Designing a minibinder against molybdenum cofactor guanylyltransferase

An aspartate near the end of a helix, with both its carboxylate and its backbone on offer, marked this site on the molybdenum cofactor guanylyltransferase of a Xanthomonadales bacterium. Beside it lay a glycine-proline turn and loops bearing arginines. Every structure and binding outcome described here was computed, and none was measured.

Target sequence: MARRLYPAVLILAGGLGSRLGHVDKASLRLSDQPERSLLERALERYDRLGPLYVANGAHAAVDIGAARCLPDPPDVAPHSGPLAGVLAGLRQAHNDRLDALLVCPVDLLAPSAACLRALLQTLSCKLELDGVRASREGQPEPLVSAWRVSDTLLASALAELQSGQRSVRRWQARLSFNDELVQGSEAPWRNLNTPEDLLNWQRSRGAG

Starting binder, 67 residues: SLTVEEYMRAWYRDYKERGFEDPKEYVAELGEALKNGPEPPSPEAKEAYHQFRVLAYRGVLDEVVGQ

Here is the predicted structure of the unmutated complex.
Amino acid sequence: MARRLYPAVLILAGGLGSRLGHVDKASLRLSDQPERSLLERALERYDRLGPLYVANGAHAAVDIGAARCLPDPPDVAPHSGPLAGVLAGLRQAHNDRLDALLVCPVDLLAPSAACLRALLQTLSCKLELDGVRASREGQPEPLVSAWRVSDTLLASALAELQSGQRSVRRWQARLSFNDELVQGSEAPWRNLNTPEDLLNWQRSRGAG
Amino acid sequence: SLTVEEYMRAWYRDYKERGFEDPKEYVAELGEALKNGPEPPSPEAKEAYHQFRVLAYRGVLDEVVGQ
Repeated sequence: MARRLYPAVLILAGGLGSRLGHVDKASLRLSDQPERSLLERALERYDRLGPLYVANGAHAAVDIGAARCLPDPPDVAPHSGPLAGVLAGLRQAHNDRLDALLVCPVDLLAPSAACLRALLQTLSCKLELDGVRASREGQPEPLVSAWRVSDTLLASALAELQSGQRSVRRWQARLSFNDELVQGSEAPWRNLNTPEDLLNWQRSRGAG
Repeated sequence: SLTVEEYMRAWYRDYKERGFEDPKEYVAELGEALKNGPEPPSPEAKEAYHQFRVLAYRGVLDEVVGQ
């Protein structure tokens, strides 16, 4: 019988938009809903899954409401990327006595709350796994994932960062992770990483 | 200003007096009230809300705050 897991949701707001001219991606306000930043949209999208954490971003200029702002871990170099954000989230979830961490980056075309809930369900049913990540069209999405909170995983994250590892995908390869296929009922999602990505999104919505 | 504990006790009392059966519903309403208030919540209120919400999601609010 599956053990019930109590999750937090970590929203990775980091990655200064260097390809977007140093624009903080989390603070972007797009023409279809200009009253809400991408971060605010993510907070609303995942609010019902559990307590919300925000990492890897400039949080002082954005009202994150009830979400808990997570600074970079003090025992790793600042701006160490998404892996450092996951370590911060795992530590906070551990301190909050939560069993799992659902991870998702800030993005306009982000996975649904139901997608994250499905990853959590798989994790709850398979006690041998350290985590589950979404796979879409044969491509794993390391930052769309569910993680079991444990002392072992916390130690693993810190060891990776101290050895210079910054890739979540390569870290996951050293752990027990399953890929979970995300199919047809989910809107496609993609990262807005470049000015070209933003222009393509705007054209697809007719914001011309 | 109130401490974290004073906020949590006041909100627990309010939650019980208003007869919510699901503490997560109370937490959602409380979050909207703090967001829509005339002033930003204090650091103590923000911390208390975080802790209260975590306890509600864990299903242990009665055991931890209601003692």

The binder first met the target through helix 3. Its Arg53 formed a salt bridge with target Asp47, while its Tyr57 and Val54 lay against target Pro51. Binder Glu47 and His50 engaged target Arg68, binder Tyr49 touched target Ala66, and binder Arg58 rested on target Arg97 and Leu98. Substitutions always refer to the binder, and each design was built from and compared with the incumbent, the best design up to that point.

Design 1. E47Q/Y49R/R58K rendered the binder less potent in prediction, and no reliable pose emerged. All three substitutions lay in helix 3. Glutamine removed the charge that had paired with target Arg68, arginine replaced the ring on target Ala66, and lysine kept a positive charge near target Arg97. A less favorable charge balance beside an arginine-rich surface was one possible cause.

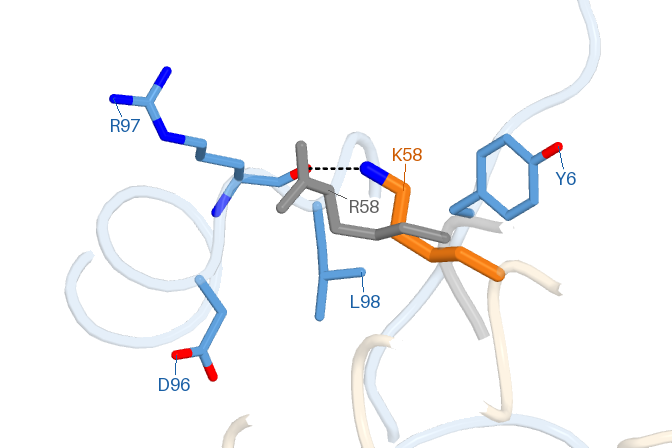
R58K is shown near target Arg97 and Leu98, with the old side chain gray, the new one orange and target residues blue. Each close-up shows one of several predicted models, with close polar atoms joined by dashes; only those that persist from model to model count as bonds in the text.

Design 2. Against the target, the E47Q/R58P variant was predicted to perform far worse than the incumbent. It could not be placed with confidence. The salt bridge to target Arg68 was again forfeited, and proline, which lacks a backbone amide hydrogen, may have distorted helix 3 where binder Arg58 had packed on target Leu98.

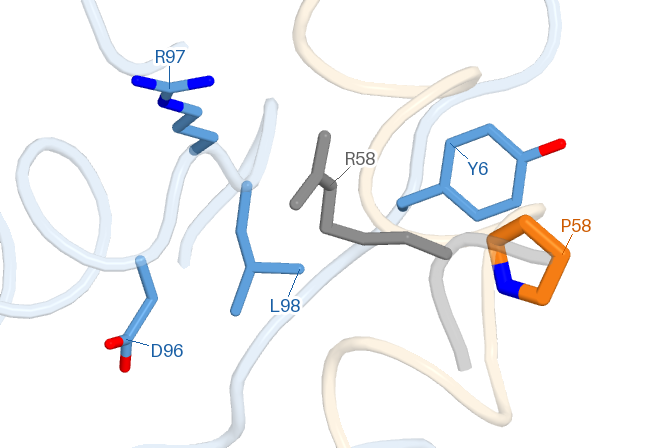
R58P is overlaid on the earlier pose beside target Asp96, Arg97 and Leu98.

Design 3. It seemed that R53K/V54N/Y57N left predicted affinity far lower, with the binding mode uncertain. All three original side chains had packed on target Pro51. Lysine preserved the charge facing target Asp47, but two small polar asparagines were probably poor replacements for the valine and aromatic ring covering the turn.

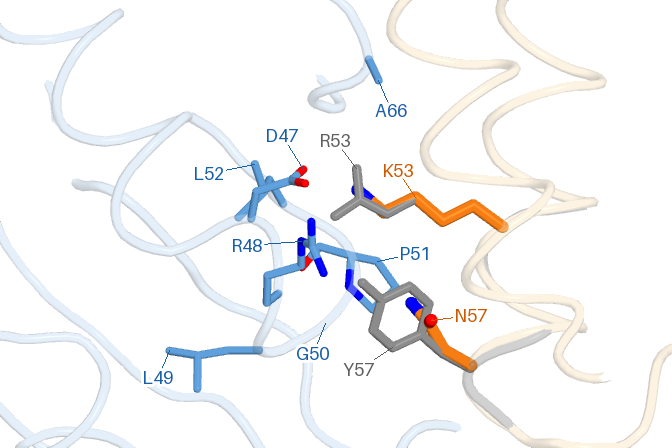
Y57N and R53K are superposed on the earlier pose near target Asp47, Gly50 and Pro51.

Design 4. The E47I/H50L/R58K variant appeared in the models to bind far less strongly than the incumbent. No trustworthy complex was obtained. Binder Glu47 had paired with target Arg68, and binder His50 had hydrogen-bonded to target Arg68 and Asp96. Isoleucine and leucine could do neither, which suggested a mismatch with this polar patch.

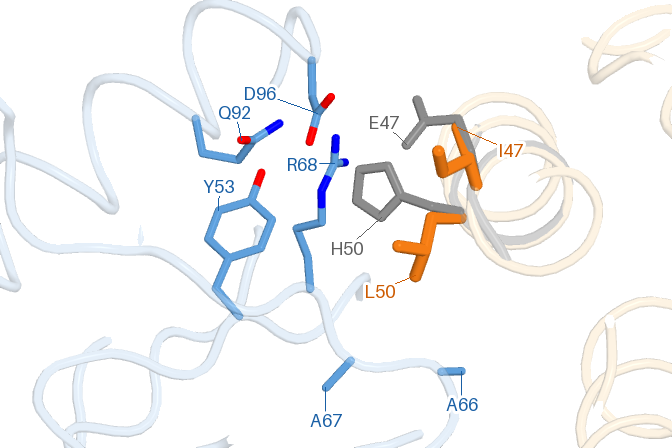
H50L and E47I are set on the earlier pose near target Arg68 and Asp96.

Design 5. Y49M/R53E/R58S made the binder far less potent by computation and left its position unresolved. Binder Arg53 had paired with target Asp47 and donated hydrogen bonds to the backbone of Asp47 and Gly50. Glutamate would be expected to face repulsion there. The design also gave up the ring on target Ala66 and the long side chain on target Leu98.

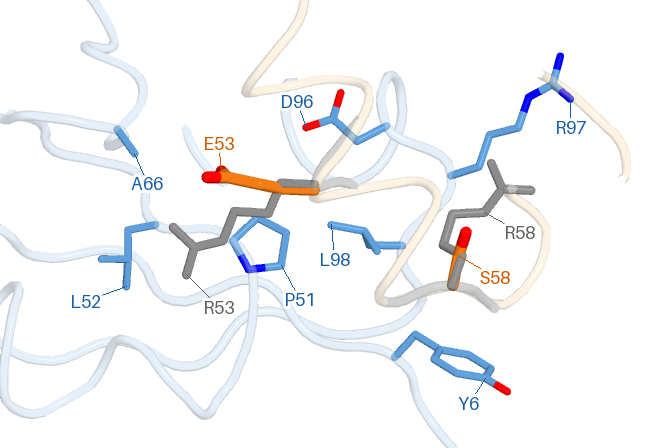
R53E and R58S are overlaid on the earlier pose near target Pro51, Arg97 and Leu98.

Design 6. The H50N/R53Y/R58S variant was expected to perform far worse against the target than the incumbent, and its pose was doubtful. Tyrosine could not reproduce the salt bridge to target Asp47. Asparagine remained polar but may not have spanned target Arg68 and Asp96 as histidine had, and serine offered little packing for target Leu98.

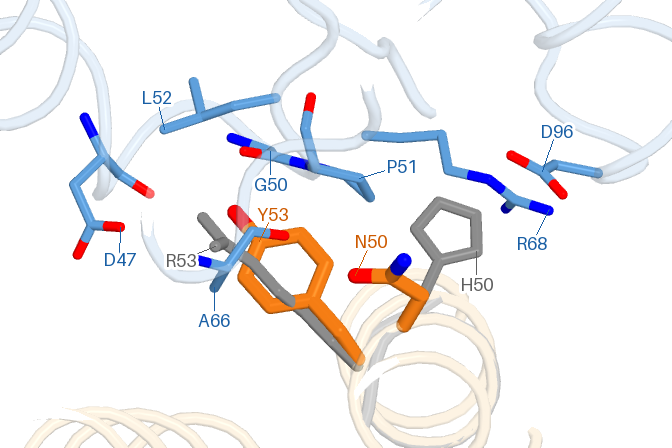
R53Y and H50N are placed on the earlier pose near target Asp47, Arg68 and Asp96.

Design 7. K35L/Y49W/R58W seemed to leave modelled affinity far lower, without a dependable pose. Binder Lys35, in helix 2, had made no lasting contact. The two tryptophans may have been too bulky for the surfaces at target Ala66 and Leu98, although an effect on the binder's own fold could not be excluded.

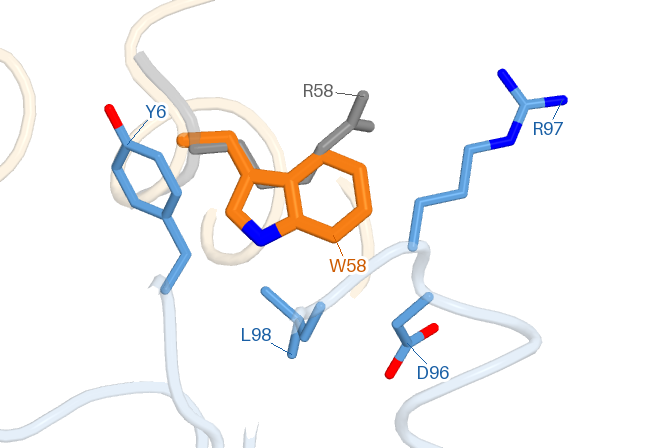
R58W is superposed on the earlier pose beside target Tyr6, Arg97 and Leu98.

Design 8. It appeared that the Y49H/Y57E/R58Y variant bound far less strongly than the incumbent in prediction. The models did not settle on a convincing complex. Binder Tyr57 had covered target Leu49, Gly50 and Pro51 and hydrogen-bonded to the backbone of target Asp47. Glutamate plausibly suited that surface poorly, though the other two substitutions may have contributed.

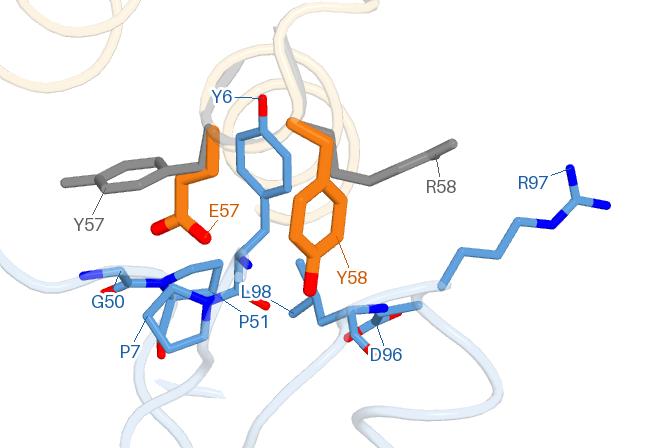
Y57E and R58Y are laid over the earlier pose near target Gly50, Pro51 and Arg97.

Design 9. K24R/G31K/V65L rendered the binder more potent in prediction and became the incumbent. The new Lys31 in helix 2 formed a salt bridge with target Asp47 and packed on target Gly65, whereas binder Arg24 and Leu65 stayed out of steady contact. Binder Lys35 also paired with target Asp63, and binder Pro41 and Lys46 met target Ile64, while binder Tyr49 left target Ala66. A second cation at Asp47 was a likely benefit, but it was not tested alone.

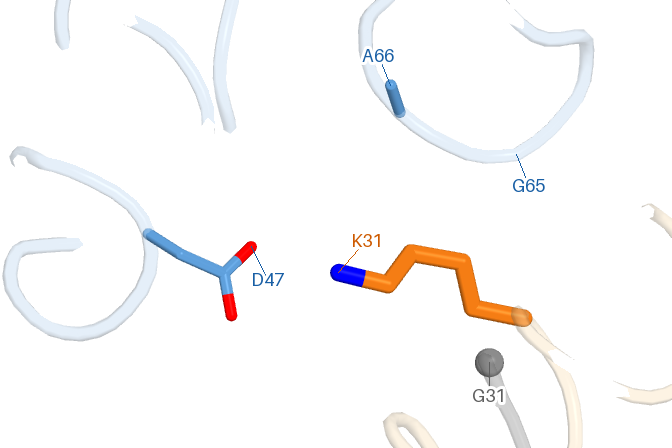
G31K is shown with target Asp47, Gly65 and Ala66.

Design 10. Against the target, the R53L/V54I/Y57V variant was computed to perform far worse than the incumbent. No credible pose was found. Aliphatic side chains might have suited target Pro51, but they could not supply the salt bridge and backbone hydrogen bonds at target Asp47 and Gly50. Hydrophobicity alone seemed insufficient here.

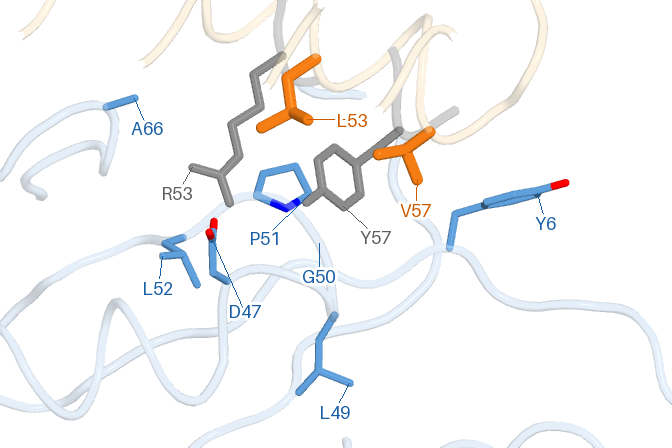
Y57V and R53L are shown near target Asp47, Gly50 and Pro51.

Design 11. It seemed that Y49W/H50F left expected affinity far lower and the pose undetermined. In the incumbent, binder Tyr49 packed on target Gly65, and binder His50 on target Ala67 and Arg68. Both replacements were larger and more hydrophobic, so crowding against this loop was a reasonable inference.

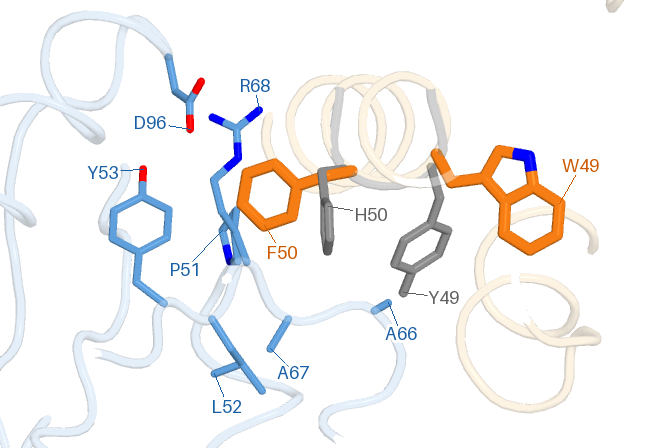
H50F and Y49W are shown near target Ala66, Arg68 and Asp96.

Design 12. The P43A/R53K variant was predicted to bind far more strongly than the incumbent, and replaced it. Binder Lys53 kept arginine's contacts with target Asp47, Gly50 and Pro51, and binder Ala43, in helix 3, made no steady contact. Binder Lys31 gained packing on target Asp47, but the bridge to target Asp63 was lost, and binder Arg24 and Arg58 approached target Arg4 and Arg97. These shifts did not explain so large a gain. Since R53K had also been in design 3, lysine alone did not guarantee success.

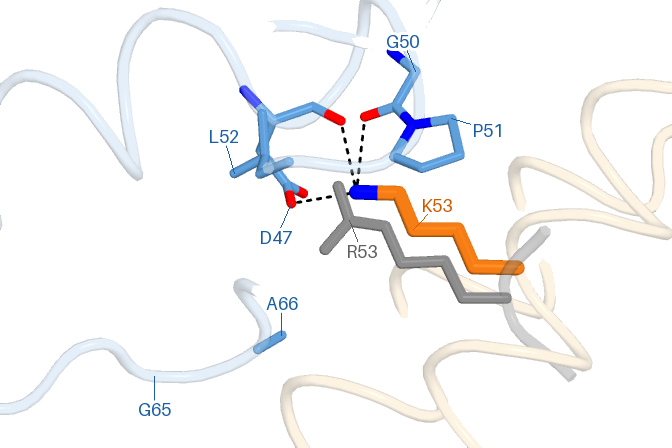
R53K is shown with target Asp47, Gly50 and Pro51.

Design 13. E25M/Y49L/H50N made the binder far less potent in the models, with no secure placement. By this stage binder Glu25, in helix 2, formed a salt bridge with target Arg48, and binder His50 hydrogen-bonded to the backbone of target Ala67. Methionine ruled out the bridge, and asparagine may have fitted the loop less well. Binder Tyr49 had only grazed the target.

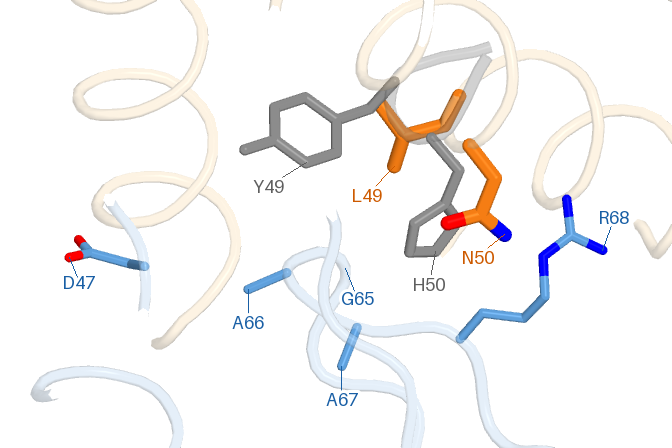
H50N and Y49L are shown near target Ala66, Ala67 and Arg68.

Design 14. The E25S/K53Y/Y57L variant was predicted to fare far worse against the target than the incumbent. Its pose was unreliable. The substitutions removed the charges paired with target Arg48 and Asp47, along with the ring spanning target Arg48 to Pro51. Any of these losses could have mattered.

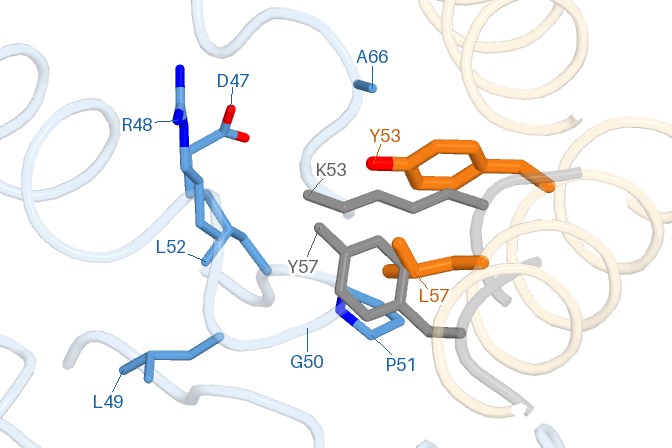
Y57L and K53Y are shown near target Asp47, Arg48 and Pro51.

Design 15. E25A/K31R/K53E appeared to leave computed affinity far lower. Binder Arg31 still paired with target Asp47, but binder Ala25 lost target Arg48. Binder Glu53 retained only its packing on target Pro51, losing the salt bridge and both backbone hydrogen bonds. Binder Tyr57 shifted from target Arg48 toward target Tyr6 and Pro7. The lost polar contacts were the likeliest cause, consistent with design 5.

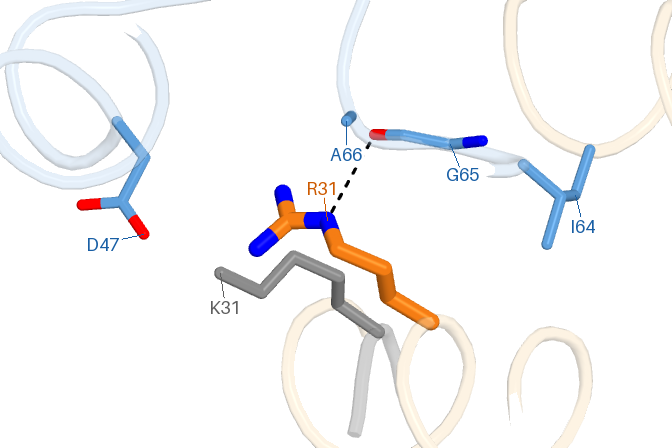
K31R is shown with target Asp47, Ile64 and Gly65.

Design 16. It seemed that the Y7L/M8L/A45V variant bound more strongly than the incumbent in prediction, and it was carried forward. Binder positions 7 and 8, in helix 1, and 45, in helix 3, had no steady target contact before or after. The contacts offered no explanation, though better packing within the binder was possible.

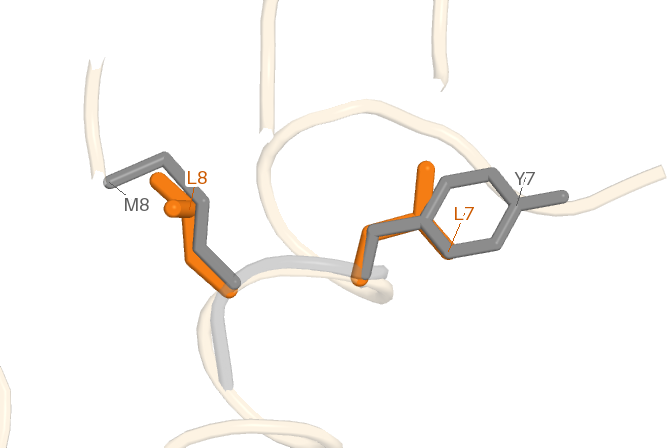
Y7L and M8L are shown, with no target residue close enough to be drawn.

Design 17. A28L/Y49E/K53R rendered the binder far less potent in prediction. Yet binder Leu28, in helix 2, packed on target Arg48, Glu49 still touched target Ala66, and Arg53 kept all of lysine's contacts. Binder Tyr57 even gained a hydrogen bond to the backbone of target Asp47. The contacts did not account for the decline. Glutamate may have been unwelcome near Asp47, or lysine may have fitted better than arginine, as design 12 hinted.

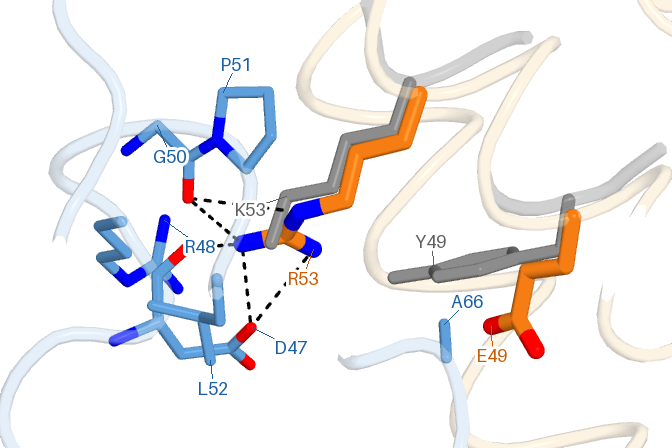
K53R and Y49E are shown near target Asp47, Pro51 and Ala66.

Design 16 was therefore the best overall, with a confidently modelled interface and far better predicted binding than the start. It carried Y7L/M8L/K24R/G31K/P43A/A45V/R53K/V65L.

Final sequence: SLTVEELLRAWYRDYKERGFEDPREYVAELKEALKNGPEPPSAEVKEAYHQFKVLAYRGVLDEVLGQ

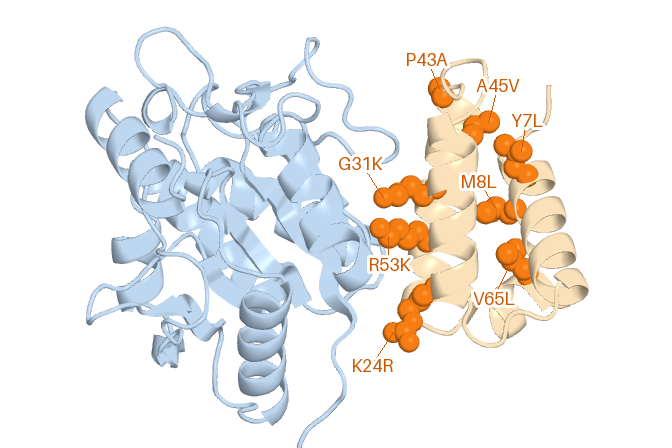
The final complex is shown with the target pale blue, the binder pale orange and side chains that differ from the start as orange spheres.

The predictions favored two cations around target Asp47. Binder Lys53 paired with its carboxylate and bonded to the backbone of target Asp47 and Gly50, while binder Lys31 bridged target Asp47 and Glu44. They also favored Val54 and the Tyr57 ring of the binder over target Pro51, glutamates at binder positions 25 and 47 opposite target Arg48 and Arg68, and binder His50 against target Arg68 and Asp96. Binder Tyr49 and Arg58 completed the packing on target Ala66 and Leu98, despite the like charge of target Arg97.

Because substitutions always came in groups, these preferences remained inferences. The models argued against acidic or uncharged residues at binder position 53, losing the ring at 57, neutralizing 25 or 47, and replacing the residues at 49, 50 or 58. Every predicted gain kept the chemistry of the helix 3 face and altered the binder around it.